# Fitting an Antibody to a GIY-YIG Domain Protein

A surface that mixes oily and charged side chains poses a double problem: a binder must cover the nonpolar groups without stranding any charge away from water or a partner. This site on a bacterial GIY-YIG domain-containing protein spreads such a mixture across strands, helices and loops.

Target sequence: MKEPAIYILTNPSHSTLYIGVTSNLAQRIDQHKKKLCNGFSRKYNCTKLVYFESFETMYEAICREKQLKSGSRKKKIQLIEGLNPNWDDLSTLSLS

Starting antibody Fv: VH: QVQLQESGPGLVKPSETLSLTCTVSGFSIYFYFLHWVRQAPGKGLEWLGVIGFRGKTRYNTPFTSRLTISVDTSKNQFSLKLSSVTAADTAVYYCAREQTEAFDHWGQGTLVTVSS VL: EIVLTQSPDFQSVTPKEKVTITCRASQSVGSDLHWYQQKPDQSPKLLIKHASTLNSGIPSRFSGSGSGTDFTLTINSLEAEDAATYYCQQSYSYPLTFGQGTKLEIK

Co-folded model of the target and the binder:
């Protein structure tokens, strides 16, 4: 299933939060497992998937990405800790 | 087409457990945060709780000891159990899907009456 | 817990007029406030998300504004079908909370 989504990656210390958007969440998660991601995530070791939201369209996902990027770090932490309080790596989830 | 539908007994005796199921279609519950909200007759909306990643739940404070929300992804269903009910738990119960922090789709609601 | 207080509780309004409903939060919720419409014996329906974004399929006569603690829902030219109860809801922090509701009826 192709699943437009926004996602949040972090580094091991949780000091850096990266907001991304994808047209295929399952493929993007597989790429992060195999470290086939973009330069920012590799350069800053932001490979731990800690949050995502799915959408019916890429338009909606892109709008949400822009909204989250303009928001505060505190808000992003609240979203993560709301439903992932232990900051587990969600890339181990099956999305088939 | 996104759809949610509540089901379960409409009458529950005091001190017993209220049990409801929400069956969804048009989306996979695995990819969304799913909520229960209730409304006592003639009253406003009250958020009960949410289920999200790996079955992690959050419950509204008054319900933390009595409420269990669970999910069955193979059936595309999630459920609510509320133990030790009283007349104050009489309400219409809604299941809802969250998108971008808002409740974009709701079930039709089901009335549960707690009466002797 | 963030308390949302709506004003007024009830309003009787003439068709074609502008209607304003307010929602005040007990502490800042940024833009994380949403508006719902509920007609008698129906489920709530999402109107406005994140203070000012109109949900898909909602008529343009509905609009929202505000940030922080003070929010407004506006219906610019009221139609008969807009008779309903309106709720604000914040998603800034758990527990999620709703305002007490504003009932609109048509004169």
């Amino acid at each position: 299933m192709k699943e437009p989504a926004i996602y949040i990656l972090t580094n091991p210390s949780h000091s850096t939060l990266y907001i991304g958007v994808t047209s295929n969440l399952a493929q993007r998660i597989d790429q992060h497992k195999k470290k086939l991601c973009n330069g920012f995530s590799r350069k800053y070791n932001c490979t731990k998937l800690v949050y995502f939201e799915s959408f019916e369209t890429m338009y909606e996902a892109i709008c949400r990405e822009k909204q989250l990027k303009s928001g505060s770090r505190k808000k992003k932490i609240q979203l993560i800790e709301g439903l992932n309080p232990n900051w587990d790596d969600l890339s181990t989830l099956s999305l088939s | 087409q996104v759809q949610l539908q509540e089901s379960g007994p409409g009458l529950v005796k005091p001190s017993e457990t209220l049990s409801l199921t929400c069956t969804v279609s048009g989306f996979s519950i695995y990819f969304y945060f799913l909520h229960w909200v209730r409304q006592a007759p003639g009253k406003g909306l009250e958020w009960l709780g949410v289920i999200g990643f790996r079955g992690k739940t959050r419950y509204n404070t008054p319900f933390t000891s009595r409420l269990t929300i669970s999910v069955d992804t193979s059936k595309n269903q999630f459920s609510l159990k509320l133990s030790s009910v009283t007349a104050a738990d009489t309400a219409v119960y809604y299941c809802a899907r969250e998108q971008t922090e808002a409740f974009d789709h709701w079930g039709q609601g089901t009335l549960v009456t707690v009466s002797s | 817990e963030i308390v949302l207080t709506q004003s007024p509780d009830f309003q009787s309004v003439t068709p074609k007029e502008k209607v304003t409903i307010t929602c005040r939060a007990s502490q800042s919720v940024g833009s994380d406030l949403h508006w719902y419409q509920q007609k008698p014996d129906q489920s709530p329906k999402l109107l406005i998300k994140h203070a000012s974004t109109l949900n898909s399929g909602i008529p343009s006569r509905f609009s929202g504004s505000g940030s922080g603690t003070d929010f407004t829902l506006t219906i610019n030219s009221l139609e008969a079908e807009d008779a309903a109860t309106y709720y604000c809801q914040q998603s800034y922090s758990y527990p999620l909370t709703f305002g007490q509701g504003t009932k609109l009826e048509i004169k």

Nothing here is measured in a laboratory: the structures are predicted, and each effect is judged by how the model scores the interface. Antibody residues carry H: for the heavy chain or L: for the light, target residues have no prefix, and numbering is sequential along each chain. Each round makes one substitution in the running best, which changes only when a variant ranks higher.

## Around Leu83 and the target's tail

Round 1 tests H:Phe33Tyr in CDR-H1, and the variant ranks higher than the starting design. Both rings lie against Tyr51 and Leu83, so the contacts alone do not explain the gain. Plausibly the added hydroxyl offers hydrogen bonding while the ring preserves the nonpolar fit. H:Tyr33 is carried forward.

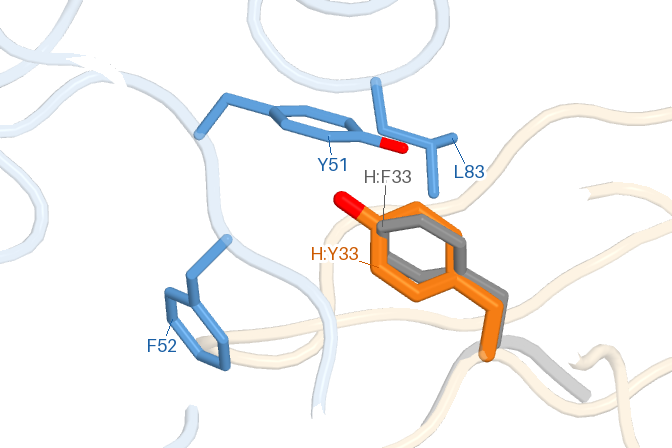
H:Phe33Tyr, with the old side chain gray, the new one orange, and target residues Tyr51, Phe52 and Leu83 blue. Throughout, dashed lines are the polar contacts of just the one model drawn; the text goes by what most predictions agree on, which may be fewer bonds.

In round 2, L:Tyr94Leu in CDR-L3 ranks far lower. The tyrosine rests on Gly82, whereas the leucine variant cannot be placed reliably on the target. Glycine leaves its backbone exposed, and a flat ring probably covers that surface better than a branched side chain.

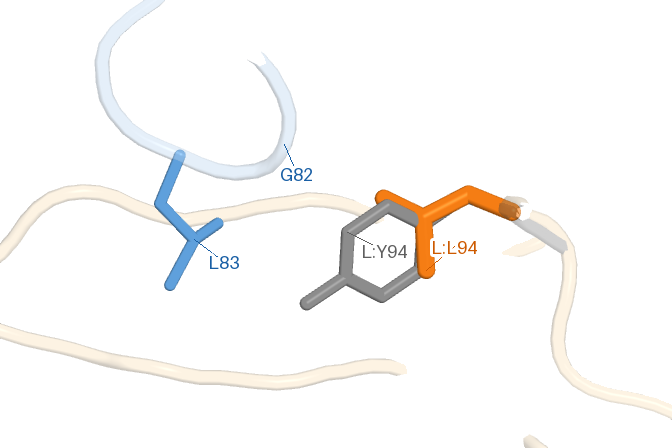
L:Tyr94Leu, laid onto the earlier design's pose, with Gly82 and Leu83.

Round 3, H:Tyr30Leu in CDR-H1, leaves the ranking about level. Tyrosine leans on Leu95 in the target's tail, while leucine only grazes Phe52 and Leu95. The ring's contact seems to contribute little, although tyrosine stays.

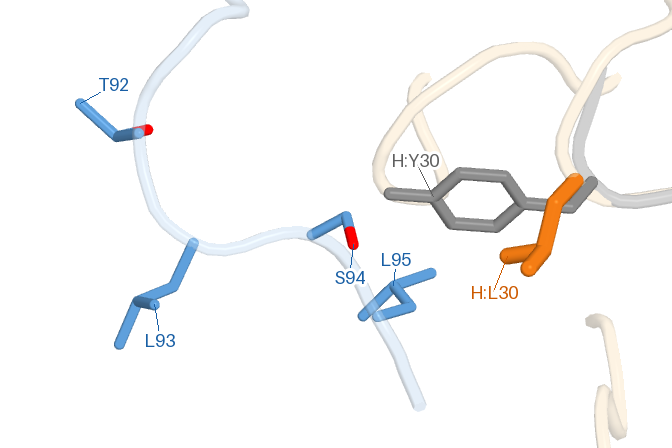
H:Tyr30Leu beside Thr92, Leu93, Ser94 and Leu95.

## CDR-H3 and the charged face

H:Glu101Trp, in round 4, is computed to be strongly unfavorable. Glutamate forms salt bridges with Arg64 and Lys75 and also touches Leu79; with tryptophan, the model settles on no dependable complex. Lost charge pairing and added bulk could both contribute.

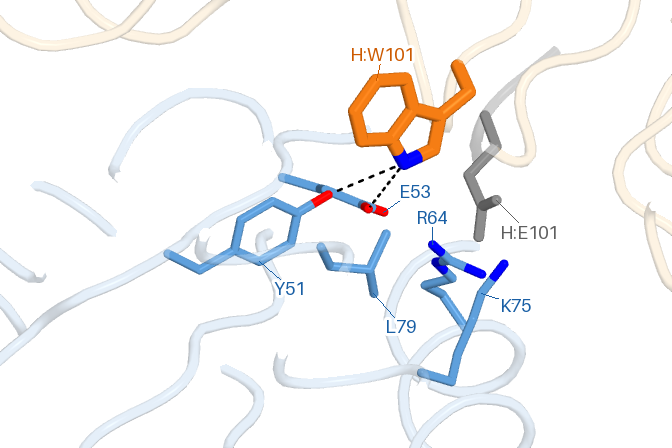
H:Glu101Trp among Tyr51, Glu53, Arg64, Lys75 and Leu79.

Round 5 introduces H:Gln99Glu, which underperforms badly in silico. Glutamine lies against Phe55, and the variant's position on the target is uncertain. Because the two side chains have nearly the same shape, charge is the likely cause, perhaps through repulsion from nearby Glu56.

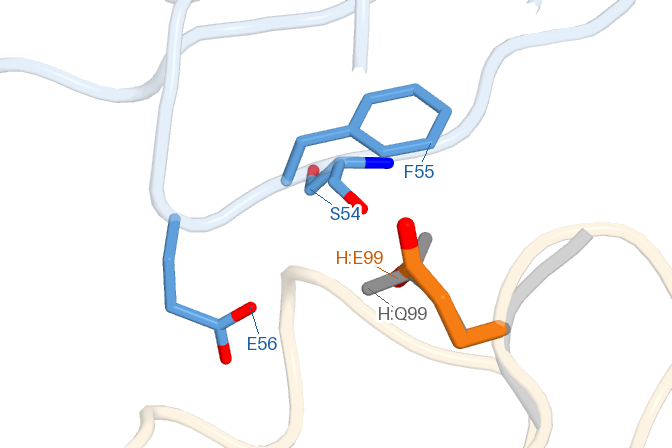
H:Gln99Glu, laid onto the earlier design's pose, with Ser54, Phe55 and Glu56.

## The central strand and its borders

In round 6, H:Phe53Leu in CDR-H2 is superior by the score. Phenylalanine meets Phe52 and Leu90; leucine keeps both and adds Tyr51 and Leu83. Elsewhere, H:Tyr33 reaches Glu53 and H:Arg54 reaches Phe52, while H:Thr100 leaves Phe55. The smaller side chain may let the neighboring loops settle closer to the strand. This variant becomes the running best.

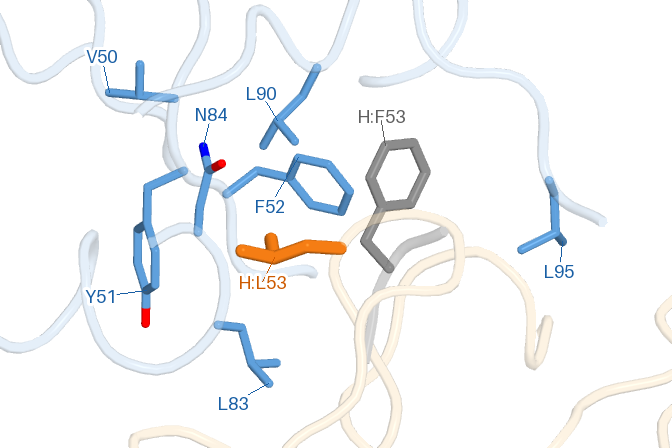
H:Phe53Leu with Tyr51, Phe52, Leu83 and Leu90.

Round 7 tries H:Arg58His, also in CDR-H2, and the ranking hardly moves. Either side chain makes a hydrogen bond to the backbone of Gly82, which may be all this position needs to supply. Arginine is retained.

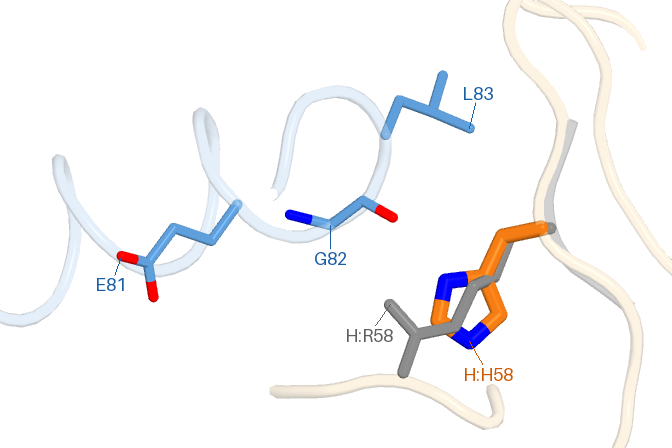
H:Arg58His near Glu81, Gly82 and Leu83.

H:Phe31Lys, the CDR-H1 substitution of round 8, is computed to be about neutral. Phenylalanine touches Glu3, Leu25 and Ala26, and its backbone hydrogen-bonds to Ser54; lysine merely rests against Ser54. H:Thr100 regains Phe55, but H:Arg97 loses its salt bridge with Glu56. The contacts do not explain why these losses cost so little. Phenylalanine stays.

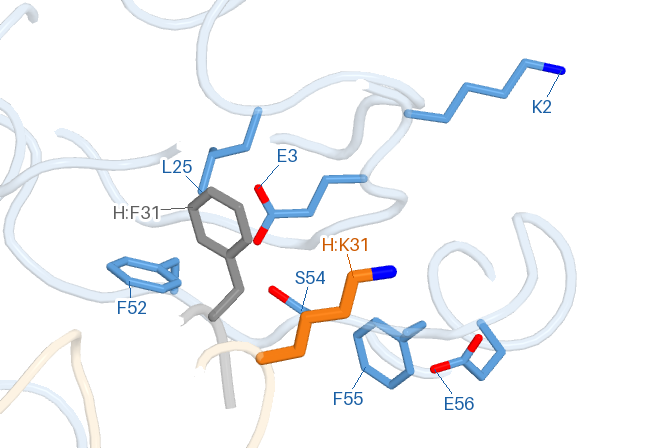
H:Phe31Lys with Glu3, Leu25, Ser54 and Glu56.

## Around Arg64

Round 9 makes H:Glu101Ile, which ranks lower. Isoleucine holds no lasting contact with the target, so the bridges to Arg64 and Lys75 disappear. H:Thr100 also leaves Arg64, H:Lys56 leaves Asn84, and H:Asp104 approaches the like-charged Glu56. A new hydrogen bond from the L:Tyr92 backbone to Gln78 apparently cannot compensate. Since a modest hydrophobic residue also suffers here, bulk alone is an unlikely explanation for round 4.

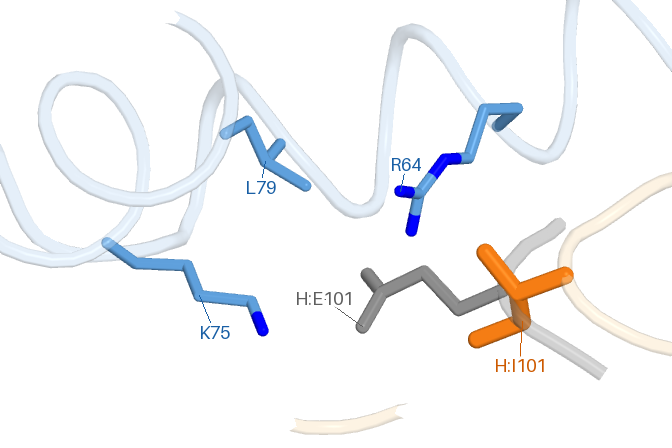
H:Glu101Ile facing Arg64, Lys75 and Leu79.

With H:Thr100Phe in CDR-H3, round 10 roughly ties the running best. Threonine touches Arg64, and the larger ring extends to Phe55 and Gln67 as well, but L:His50 loses its hydrogen bond to Gln67. The gain and loss may cancel, and threonine is kept.

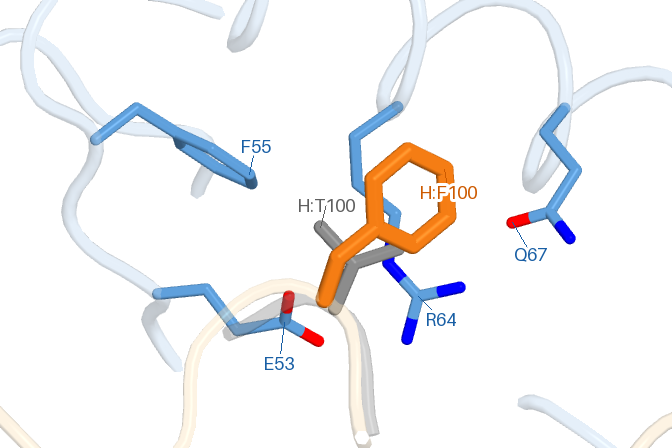
H:Thr100Phe with Glu53, Phe55, Arg64 and Gln67.

## The patch around Phe52 and Leu90

In round 11, H:Arg54Phe in CDR-H2 outperforms the running best in silico. Arginine lies on Phe52 and hydrogen-bonds to the backbones of Leu90 and Leu93. Phenylalanine instead nestles among Ile29, Phe52, Leu90, Leu93 and Ser94. Covering this mostly nonpolar patch probably outweighs the lost hydrogen bonds, even though H:Tyr30 also parts from Leu95 and H:Leu53 from Tyr51. H:Phe54 is carried forward.

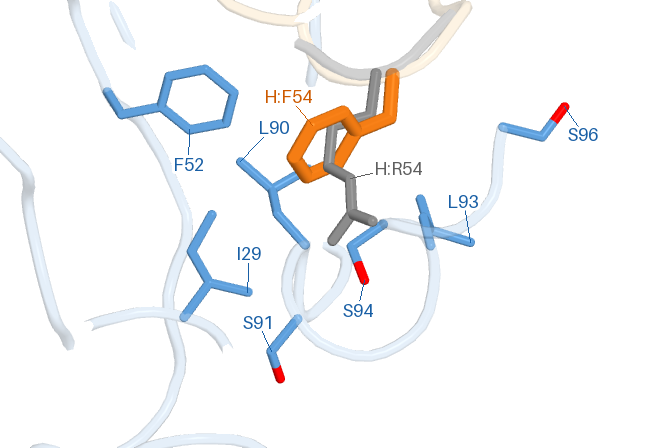
H:Arg54Phe with Ile29, Phe52, Leu90, Leu93 and Ser94.

## The Lys75 region and the rim

Round 12 tests H:Glu98Gln in CDR-H3, with no appreciable change in rank. Neither residue engages the target steadily, which suggests that this charge is dispensable. L:Tyr92 gains a hydrogen bond to Lys74 without evident benefit, and the substitution is set aside.

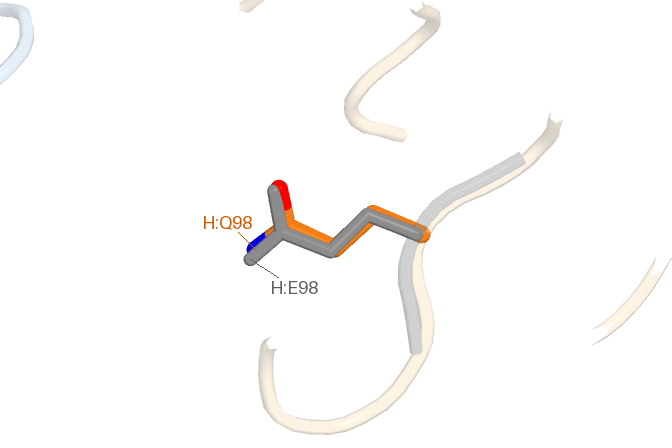
H:Glu98Gln, with no target residue close enough to be drawn.

L:Ser91Asp in CDR-L3, made in round 13, is far inferior by the score. Serine only brushes Lys75, and aspartate finds no stable partner on the target. H:Tyr30 and H:Phe54 both lose hold of Ser94, and H:Glu101 fits less closely against Arg64. One possible reading is that another carboxylate disturbs a region where L:Asp32 and H:Glu101 already pair with Lys75.

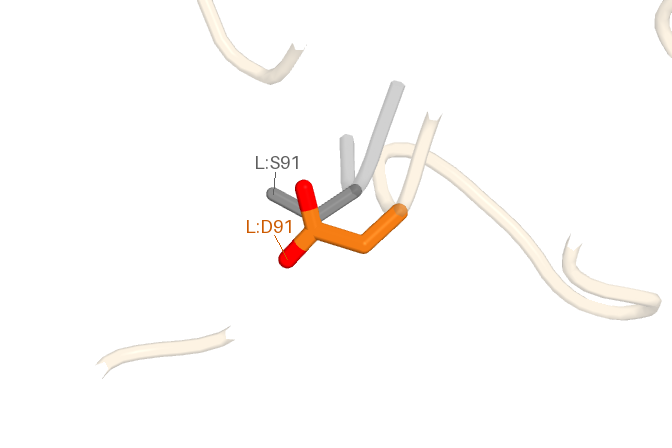
L:Ser91Asp, with no target residue within drawing range.

Round 14 repeats H:Tyr30Leu on the current running best, and again the two rank about equally. Tyrosine now hydrogen-bonds to the Ser94 backbone and touches Ser96, while leucine sits against Leu95. The tail appears to accept either arrangement, and tyrosine remains.

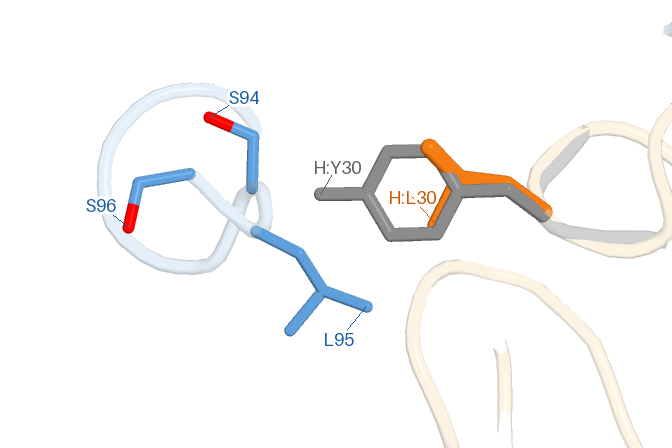
H:Tyr30Leu beside Ser94, Leu95 and Ser96.

In round 15, H:Glu101Asp ranks far lower. Aspartate keeps the salt bridge to Arg64 but loses Lys75 and Leu79, and its charge sits near that of Glu53. H:Lys56 gains contact with Asp88, while H:Tyr33 loses its fit against Phe52 and L:His50 its hydrogen bond to Gln67. Charge alone seems insufficient: glutamate's extra methylene probably lets it reach both basic partners.

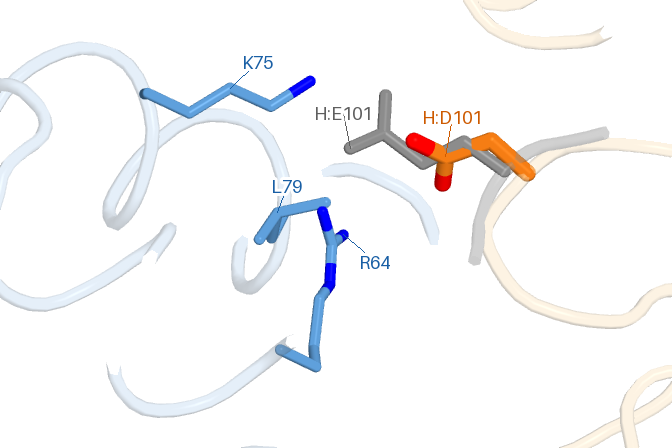
H:Glu101Asp facing Arg64, Lys75 and Leu79.

Round 16 brings L:Tyr92Asp to CDR-L3 and is computed to make little difference. The ring lies along Gln78, whereas aspartate only skims Lys75 and Gln78, and H:Tyr30 loses its hydrogen bond to Ser94. Neither lost interaction looks essential, but the running best keeps its tyrosine.

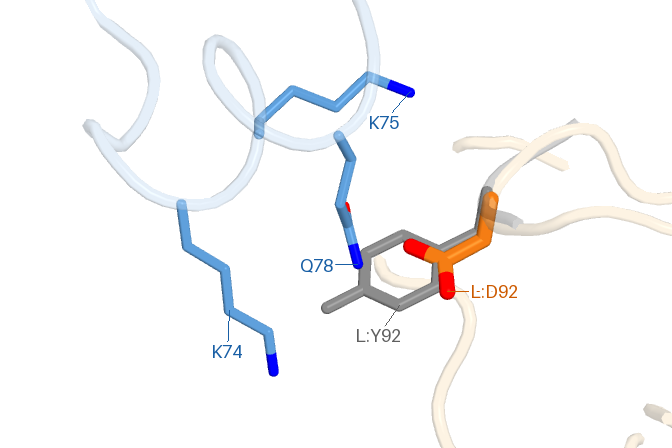
L:Tyr92Asp near Lys74, Lys75 and Gln78.

H:Glu101Trp returns in round 17 and underperforms in silico, though by less than in round 4. Tryptophan makes only glancing contact with Glu53 and Arg64, replacing neither salt bridge. H:Tyr30 trades its Ser94 hydrogen bond for contact with Leu95, and the L:Tyr92 backbone bonds to Gln78. The altered CDR-H2 may now cushion the loss of glutamate.

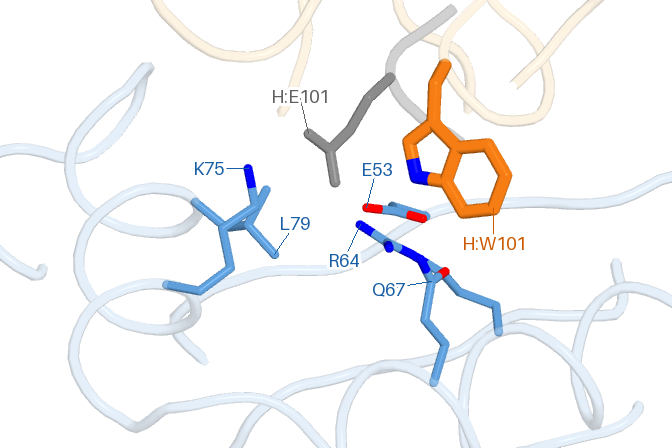
H:Glu101Trp among Glu53, Arg64, Gln67, Lys75 and Leu79.

Round 18 tests L:His50Lys in CDR-L2, which ranks on a par with the running best. Histidine touches and hydrogen-bonds to Gln67. Lysine instead sits near the like charges of Arg64 and Lys75, and H:Tyr30 loses its bond to Ser94. These contacts suggest a penalty and leave the tie unexplained. Histidine stays.

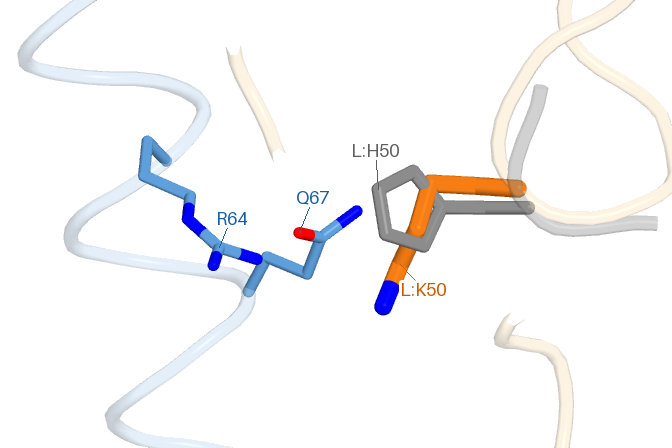
L:His50Lys with Arg64 and Gln67.

## The whole interface

The overall best design combines H:Phe33Tyr, H:Phe53Leu and H:Arg54Phe. It ranks far higher than the start, and its interface is predicted with confidence.

Final sequence: VH: QVQLQESGPGLVKPSETLSLTCTVSGFSIYFYYLHWVRQAPGKGLEWLGVIGLFGKTRYNTPFTSRLTISVDTSKNQFSLKLSSVTAADTAVYYCAREQTEAFDHWGQGTLVTVSS VL: EIVLTQSPDFQSVTPKEKVTITCRASQSVGSDLHWYQQKPDQSPKLLIKHASTLNSGIPSRFSGSGSGTDFTLTINSLEAEDAATYYCQQSYSYPLTFGQGTKLEIK

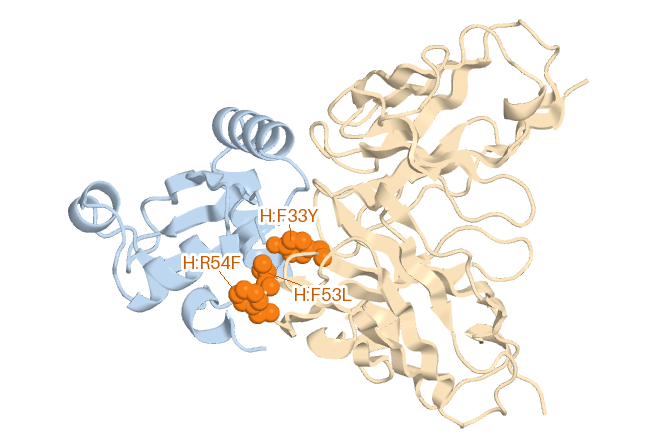
The final complex, with the target pale blue, the binder pale orange, and side chains that differ from the start as orange spheres.

The predictions favor well-fitted nonpolar cover over Phe52, Leu83 and Leu90. Leucine is preferred to phenylalanine at H:53, and phenylalanine to arginine at H:54. At H:33 they favor tyrosine, which in the final model also hydrogen-bonds to the Phe52 backbone. The ring of L:Tyr94 extends this cover over Gly82 and Leu83, where leucine is a poor replacement.

On the charged face, they favor glutamate at H:101, spanning Arg64 and Lys75; the shorter, branched and aromatic alternatives tried all rank lower. They also argue against adding acids at H:99 and L:91, where neutral polar residues fare much better. Positions H:30, H:31, H:58, H:98, H:100, L:50 and L:92 each tolerate the replacement tested. Predicted binding thus appears to rest mainly on a snug hydrophobic patch and a precisely placed carboxylate.